# Shaping a minibinder against peptidase S14

The starting design is a 72-residue minibinder that meets its target, peptidase S14 from Alphaproteobacteria, with a strand and a helix. All structures and outcomes here are computed predictions, not measurements.

Target sequence: MVVELSTLGGDPEVARMMGEDIRFHSELSAERRFVFLGKAAIYSAGATFMSFFARGNRYLTRGTRLMIHERKLCKTLEINGPLTTCIASVKATLHEIEHSIAIQNEGFENLIAGSSVTMDEVLRRAPENWYLEAQEAKTLGLIEGVI

Starting design: GRIPIVEATVQVVDDPDDVQDLRIYVIDRGNEERFRELIDLAIRLARGFIRFAAAHAGPGRPVRVELEVRRQ

The predicted pose of the binder on its target:
Amino acid sequence: MVVELSTLGGDPEVARMMGEDIRFHSELSAERRFVFLGKAAIYSAGATFMSFFARGNRYLTRGTRLMIHERKLCKTLEINGPLTTCIASVKATLHEIEHSIAIQNEGFENLIAGSSVTMDEVLRRAPENWYLEAQEAKTLGLIEGVI
Amino acid sequence: GRIPIVEATVQVVDDPDDVQDLRIYVIDRGNEERFRELIDLAIRLARGFIRFAAAHAGPGRPVRVELEVRRQ
Repeated sequence: MVVELSTLGGDPEVARMMGEDIRFHSELSAERRFVFLGKAAIYSAGATFMSFFARGNRYLTRGTRLMIHERKLCKTLEINGPLTTCIASVKATLHEIEHSIAIQNEGFENLIAGSSVTMDEVLRRAPENWYLEAQEAKTLGLIEGVI
Repeated sequence: GRIPIVEATVQVVDDPDDVQDLRIYVIDRGNEERFRELIDLAIRLARGFIRFAAAHAGPGRPVRVELEVRRQ
């Protein structure tokens, strides 16, 4: 199966769902090869989806840009109610943030596995939006080839 | 045994200003069960992509999905 994608980004949870389908089916049969081909742009959650493909099966076209960024949370907390409810609300938000960080780090580990990019480097660059040309991504080992 | 070749060609619509474009090519030489599993997966990915893109969609941005199936 070849999955050809162009995207400026989308829902990161749906990207992870789609990616898990790829990983799950890849692991069910070594005879099945799932190939990712990025065109024009693979931004944000699109790069997350790409990371679920085996590194050796990731390709970008020559003109394609990859963009990796830190996941964002926008949440307004209303602290209004019984005192124990207020505490639980703040703790629930903290747990949500901690969980989101853990999921993001797993995605980064999947992306960089087998590459020359370290977790320290991706964690440093992602908050500032890390744009990569296709050849640059190949040189770093994030993808197998440029078409 | 002989594996039937099923080729479905869909006209490629190129929209350089639409960066929400998914195409899935299924090429399978396996048995009927394996072929069906890959088609079911392709359909799920196509449906998922529509939901994925909706979170980013601005006004007037189309989402393109295309499925091409070849069975050999």

The binder's second strand, from Val19 to Tyr25, pairs backbone to backbone with the target's N-terminal strand and the loop after it. Alongside, the binder's helix covers target Met1, Val14, Met18 and Phe34, with salt bridges around the rim. Each variant is compared with the parent, the best design so far.

## The helix face

Q: Binder Arg34 pairs with target Glu31 but sits near target Arg32, Gly48 grazes target Val14 and Met18, and Phe52 covers target Thr7 and the stretch from Gly9 to Ala15. What does R34L+G48A+F52M do?

A: Predicted affinity is higher, and this variant becomes the parent. Leu34 packs against target Glu31 and Arg32, Ala48 meets target Met18, and Met52 keeps the backbone hydrogen bond to target Asp11. Relief of charge repulsion and a steadier helix may both contribute.

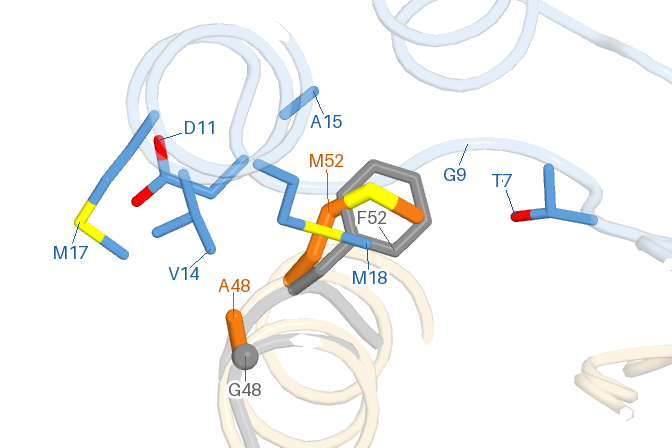
F52M and G48A near target Asp11, Val14 and Met18, with old side chains gray, new ones orange and target residues blue. Only one of the repeated predictions is pictured each time, with dashes for its possible hydrogen bonds; the text counts only contacts that most of the models share.

Q: Binder Glu37 pairs with target Arg32, Leu38 touches target Met1 and Phe34, and Phe49 touches target Leu5, Thr7 and Met18. How does E37M+L38F+F49Y fare?

A: It scores below the parent. Met37 and Phe38 both lean on target Arg32, and Tyr49 hydrogen-bonds to the backbone of target Ser6. These contacts may not repay the lost salt bridge or the cost of putting a hydroxyl in a greasy patch.

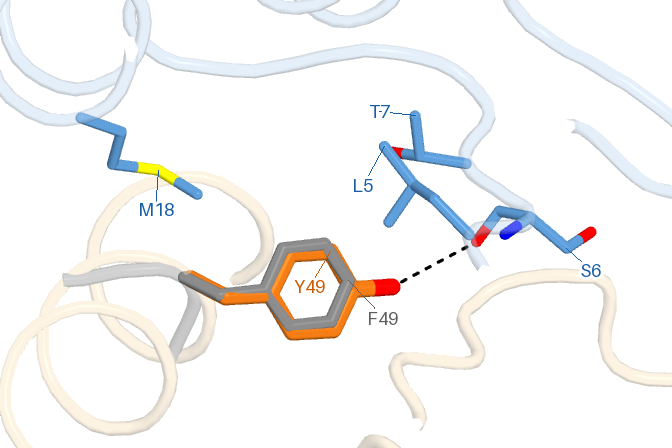
F49Y beside target Leu5, Ser6, Thr7 and Met18.

## The paired strand and its neighbors

Q: Binder Asp21 bonds through its backbone to target Ser6, while loop residue Arg29 has no lasting contact. What follows from D21T+R29N?

A: Predicted binding is greatly improved, giving a new parent. Thr21 keeps the backbone bond, Asn29 brushes target Glu31, and binder Gln20 gains contact with target Leu8. Threonine suits a strand much better than aspartate and may steady the pairing, though the two changes cannot be separated.

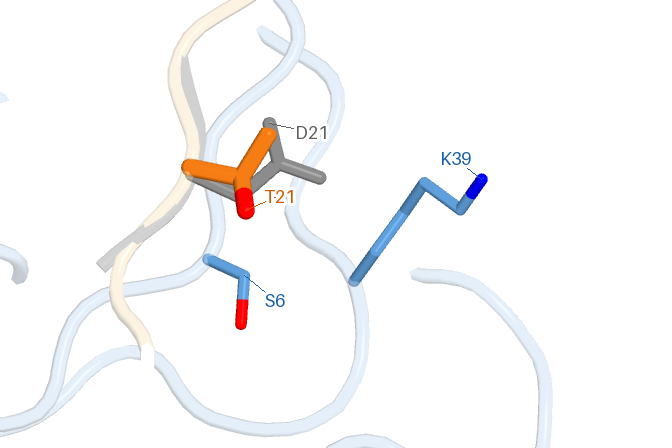
D21T with target Ser6 and Lys39.

Q: Binder Leu22 rests on target Leu5, Arg23 makes backbone and salt-bridge contacts with target Glu4 near target Lys39, and Ala42 just reaches target Met1. What about L22R+R23E+A42D?

A: The predicted effect is strongly negative. No reliable bound arrangement emerges, so new contacts cannot be read. Plausibly, charges at 22 and 42 disturb hydrophobic packing, while Glu23 repels target Glu4.

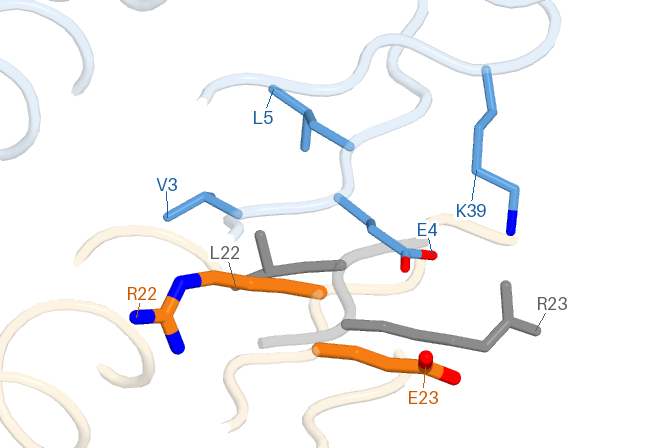
R23E and L22R with target Val3, Glu4, Leu5 and Lys39.

Q: With binder Leu22 on target Leu5, Ala42 near target Met1 and Ala48 on target Met18, what comes of L22I+A42E+A48V?

A: Predicted affinity is far lower, and again the binder's placement is uncertain. An acid at 42 is common to both unplaced variants, making it a suspect, but valine could also crowd position 48.

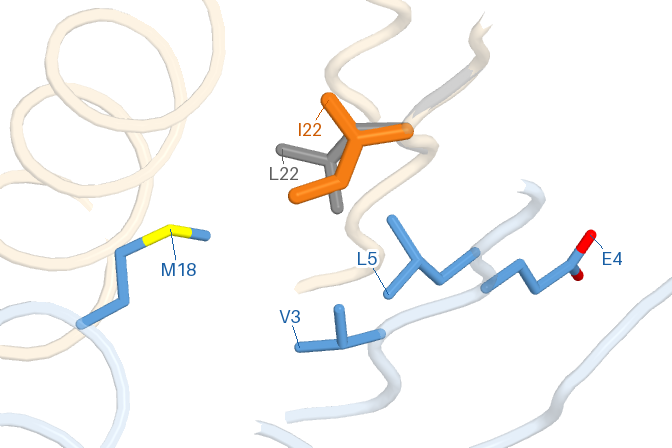
L22I with target Val3, Glu4, Leu5 and Met18.

Q: Binder Leu38 lies against target Met1 and Phe34, whereas Pro4 and Arg71 make no consistent target contact. How does P4V+L38D+R71E compare?

A: It is computed to be favorable and takes over as parent. Asp38 still touches target Met1 and forms a salt bridge with target Arg32, which binder Glu37 gives up. This rim position may suit an acid, although Val4 and Glu71 could help through the binder's own fold.

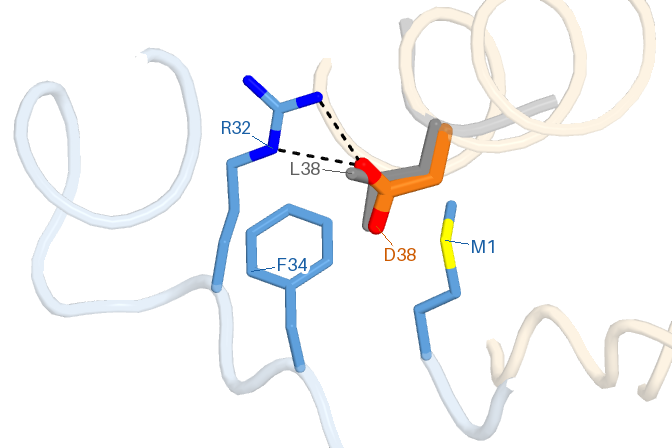
L38D with target Met1, Arg32 and Phe34.

Q: Binder Leu22 contacts target Leu5, and Ile27 stays clear of the target. What is the effect of L22R+I27K?

A: The variant scores far below the parent. Lys27 remains out of contact, while Arg22 lies among target Val3, Leu5, Met18 and Phe49. It touches more than leucine did, but burying a charge among nonpolar groups is probably costly.

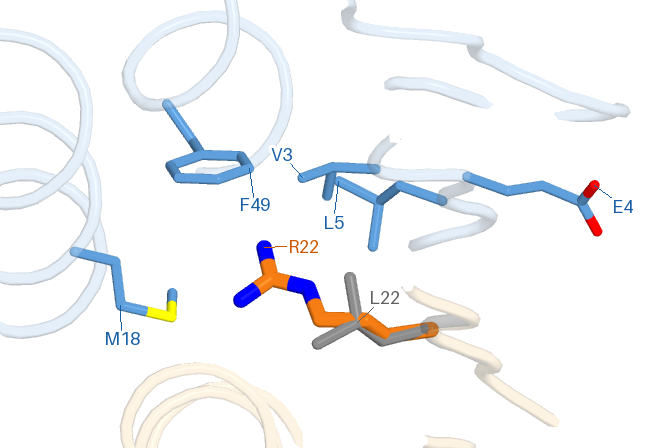
L22R among target Val3, Leu5, Met18 and Phe49.

Q: Binder Gln20 hydrogen-bonds to target Thr7 and the backbone of Leu8 and Gly9, Thr21 pairs with target Ser6, and Val26 skims target Met1. Where does Q20L+T21I+V26P land?

A: Predicted binding is reduced. Ile21 preserves the pairing and Pro26 still skims target Met1, but Leu20 only packs on target Thr7. Losing glutamine's hydrogen bonds is a likely cost, and proline may also distort the strand.

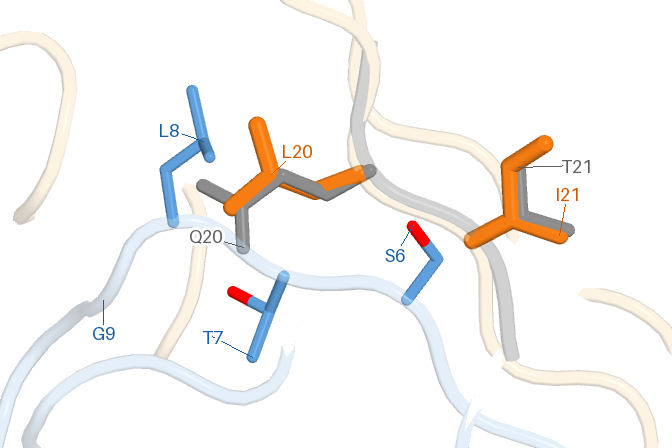
Q20L and T21I along target Ser6, Thr7, Leu8 and Gly9.

## Where strand and helix share the surface

Q: Binder Leu41 touches target Met1, Asp21, His25 and Phe34, Arg44 bonds with target Asp21 and His25, and Asn29 has no persistent partner. What happens with N29T+L41M+R44N?

A: Predicted binding is essentially unchanged, so the parent stays. Met41 keeps leucine's contacts and adds target Ile22, while Thr29 and Asn44 hold no steady contact. Either the arginine's bonds are worth little, or methionine makes up for them.

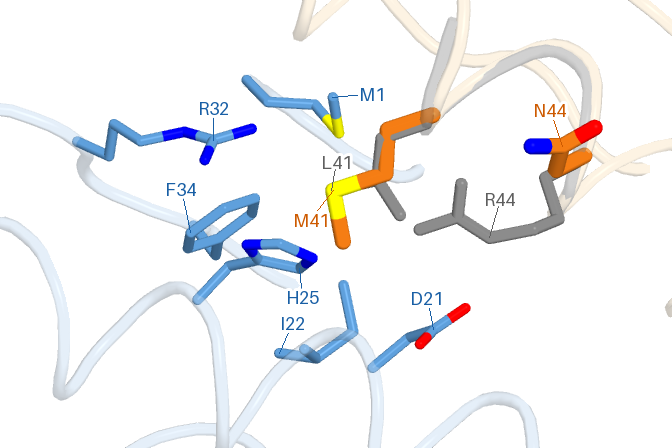
L41M and R44N near target Met1, Asp21, Ile22, His25 and Phe34.

Q: Binder Arg23 pairs with target Glu4 by backbone and side chain, and Ile24 packs against target Met1 and Val3. What does R23V+I24T bring?

A: It is computed to be highly unfavorable. Thr24 now makes the backbone bond to target Glu4, Val23 contacts target Leu5, and binder Thr21 meets target Thr7. The strand appears to slip by one residue, giving up both the salt bridge and isoleucine's packing.

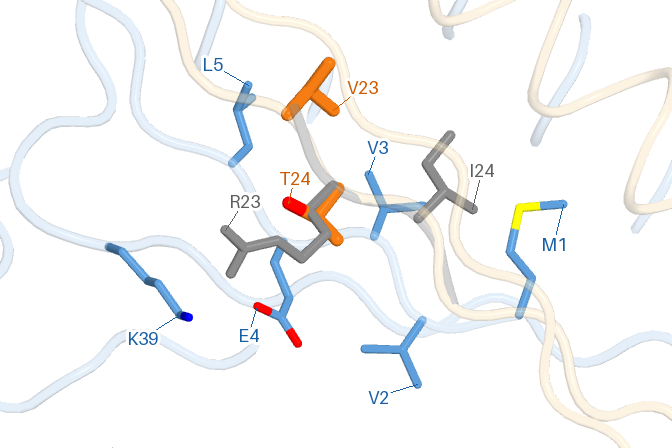
R23V and I24T along target Met1, Val3, Glu4 and Leu5.

Q: Binder Leu45 covers target Met18 and Ile22, and binder Phe49 covers target Leu5 and Met18. How does L45I+F49I do?

A: Predicted affinity is lower. Ile49 retains both partners, but Ile45 loses target Met18, as does binder Met52. Isoleucine branches close to the backbone and probably fits this helix face less snugly.

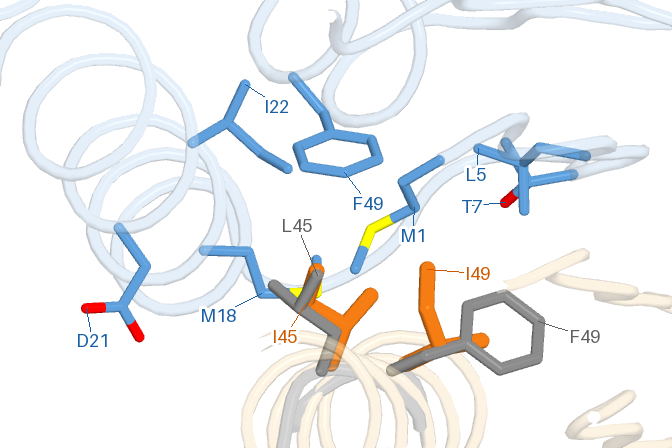
L45I and F49I with target Leu5, Met18 and Ile22.

Q: Binder Leu22 sits on target Leu5, Tyr25 on target Val2 and Glu4, and Met52 on target Gly10, Asp11, Val14, Ala15, Met18 and Ala45. What results from L22F+Y25F+M52L?

A: The predicted effect is negative. Phe25 keeps tyrosine's contacts, and Phe22 spreads onto target Val3, Met18 and Phe49, while the binder's own Phe49 loses target Met18. Leu52 no longer reaches target Met18 or Ala45. Crowding at 22 or shorter reach at 52 could be responsible.

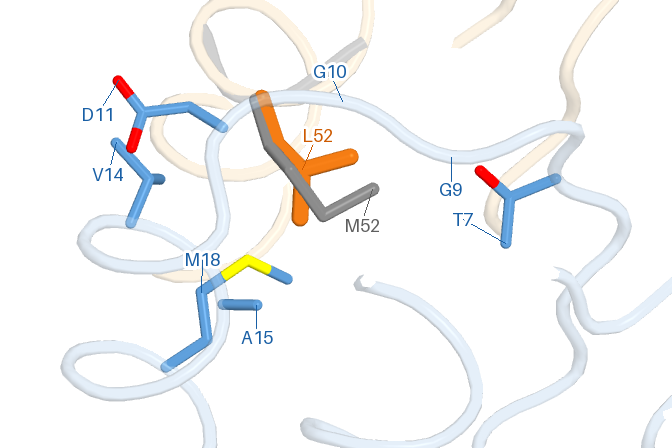
M52L near target Gly10, Asp11, Val14, Ala15 and Met18.

Q: Starting again from binder Leu22 on target Leu5, Tyr25 on target Val2 and Glu4, and Arg44 bonded to target Asp21 and His25, what does L22I+Y25Q+R44Y do?

A: It scores about level with the parent, which is retained. Ile22 packs on target Val3 and Leu5, Gln25 keeps the backbone pairing and hydrogen-bonds to target Glu4, and Tyr44 hydrogen-bonds to target Asp21. Isoleucine's tolerance here suggests that A42E or A48V caused the earlier loss of a bound pose.

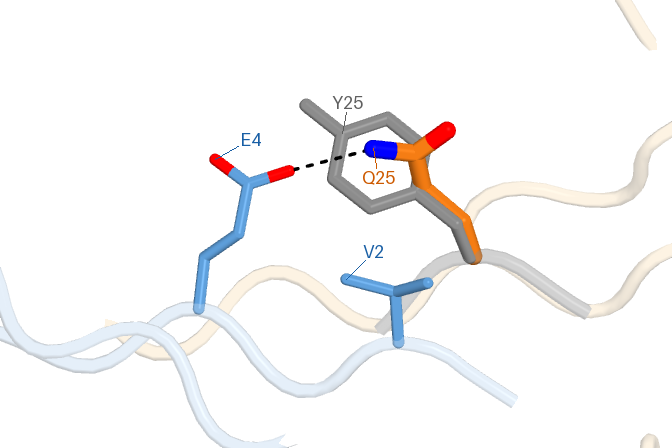
Y25Q beside target Val2 and Glu4.

Q: Binder Arg23 is salt-bridged to target Glu4, Val26 lightly touches target Met1, and Leu41 lies on target Met1, Asp21, His25 and Phe34. What about R23Q+V26Q+L41E?

A: Predicted binding is reduced. Gln23 keeps only the backbone bond, and Gln26 adds nothing. Glu41 hydrogen-bonds to target His25 but loses target Phe34 and sits near the like-charged target Asp21. Both charge changes probably hurt.

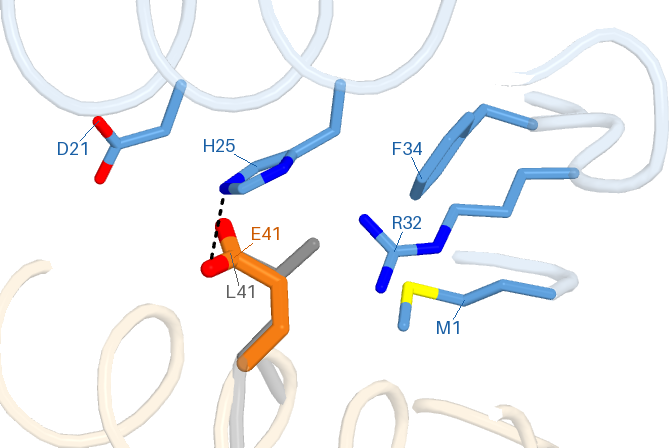
L41E with target Met1, Asp21, His25 and Phe34.

## Along the helix

Q: Binder Glu37 now only grazes target Arg32, while Met52 packs from target Gly10 to Met18 and bonds to the backbone of target Asp11. How does E37Q+M52I fare?

A: Predicted affinity is much lower. Gln37 is as marginal as glutamate was, but Ile52 loses target Asp11, backbone bond included, and target Ala45. That points to position 52, where early branching may keep the helix from settling against the target's loop.

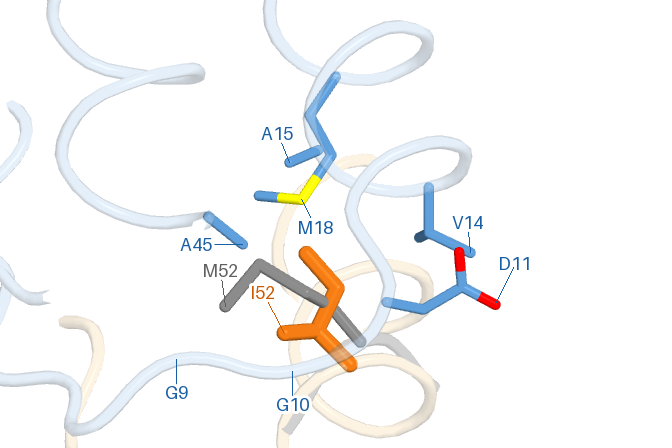
M52I near target Gly10, Asp11, Val14, Met18 and Ala45.

Q: Binder Ala42 is just within reach of target Met1, Arg44 bonds with target Asp21 and His25, and Leu45 covers target Met18 and Ile22. What follows from A42V+R44Y+L45A?

A: The predicted effect is strongly negative. Val42 packs on target Met1 while binder Leu41 loses that contact, and Tyr44 and Ala45 scarcely reach the target. Since tyrosine at 44 was tolerated before, a cavity at 45 or crowding at 42 is the likelier cause.

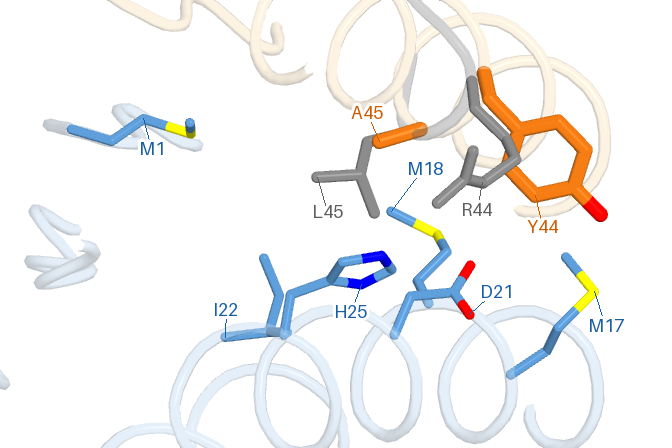
L45A and R44Y near target Met17, Met18, Asp21 and Ile22.

## What this target wants

The best design combines R34L+G48A+F52M, D21T+R29N and P4V+L38D+R71E. It scores far above the start, with a confidently predicted interface.

Final design: GRIVIVEATVQVVDDPDDVQTLRIYVIDNGNEELFREDIDLAIRLARAFIRMAAAHAGPGRPVRVELEVREQ

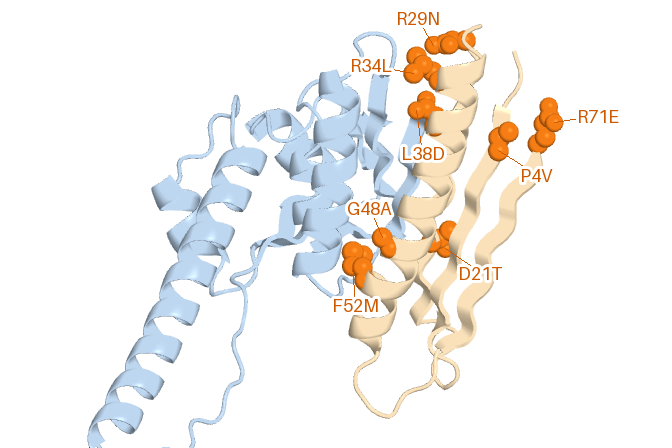
The whole final complex, with the target pale blue, the binder pale orange and side chains that differ from the start as orange spheres.

Because changes came in groups, individual preferences remain inferences. The predictions favor a binder strand held in register with the target's N-terminal strand: Gln20 bonding to the target's loop, strand-friendly Thr21, aliphatic side chains at 22 and 24, and Arg23 facing target Glu4.

On the binder's helix, they favor leucine or methionine at 41, Leu45 and Phe49 over the target's hydrophobic patch, small alanines at 42 and 48, and flexible Met52 beside target Asp11. At the rim, Leu34 and Asp38 suit the surroundings of target Arg32, while binder positions 25 and 44 appear more forgiving.

They disfavor charge at binder positions 22, 41 or 42, isoleucine at 52, shrinking Leu45, and trading away the polar bonds of Gln20 or Arg23. Extra contacts alone do not raise predicted affinity; the side chain's shape and polarity must also suit the surface it meets.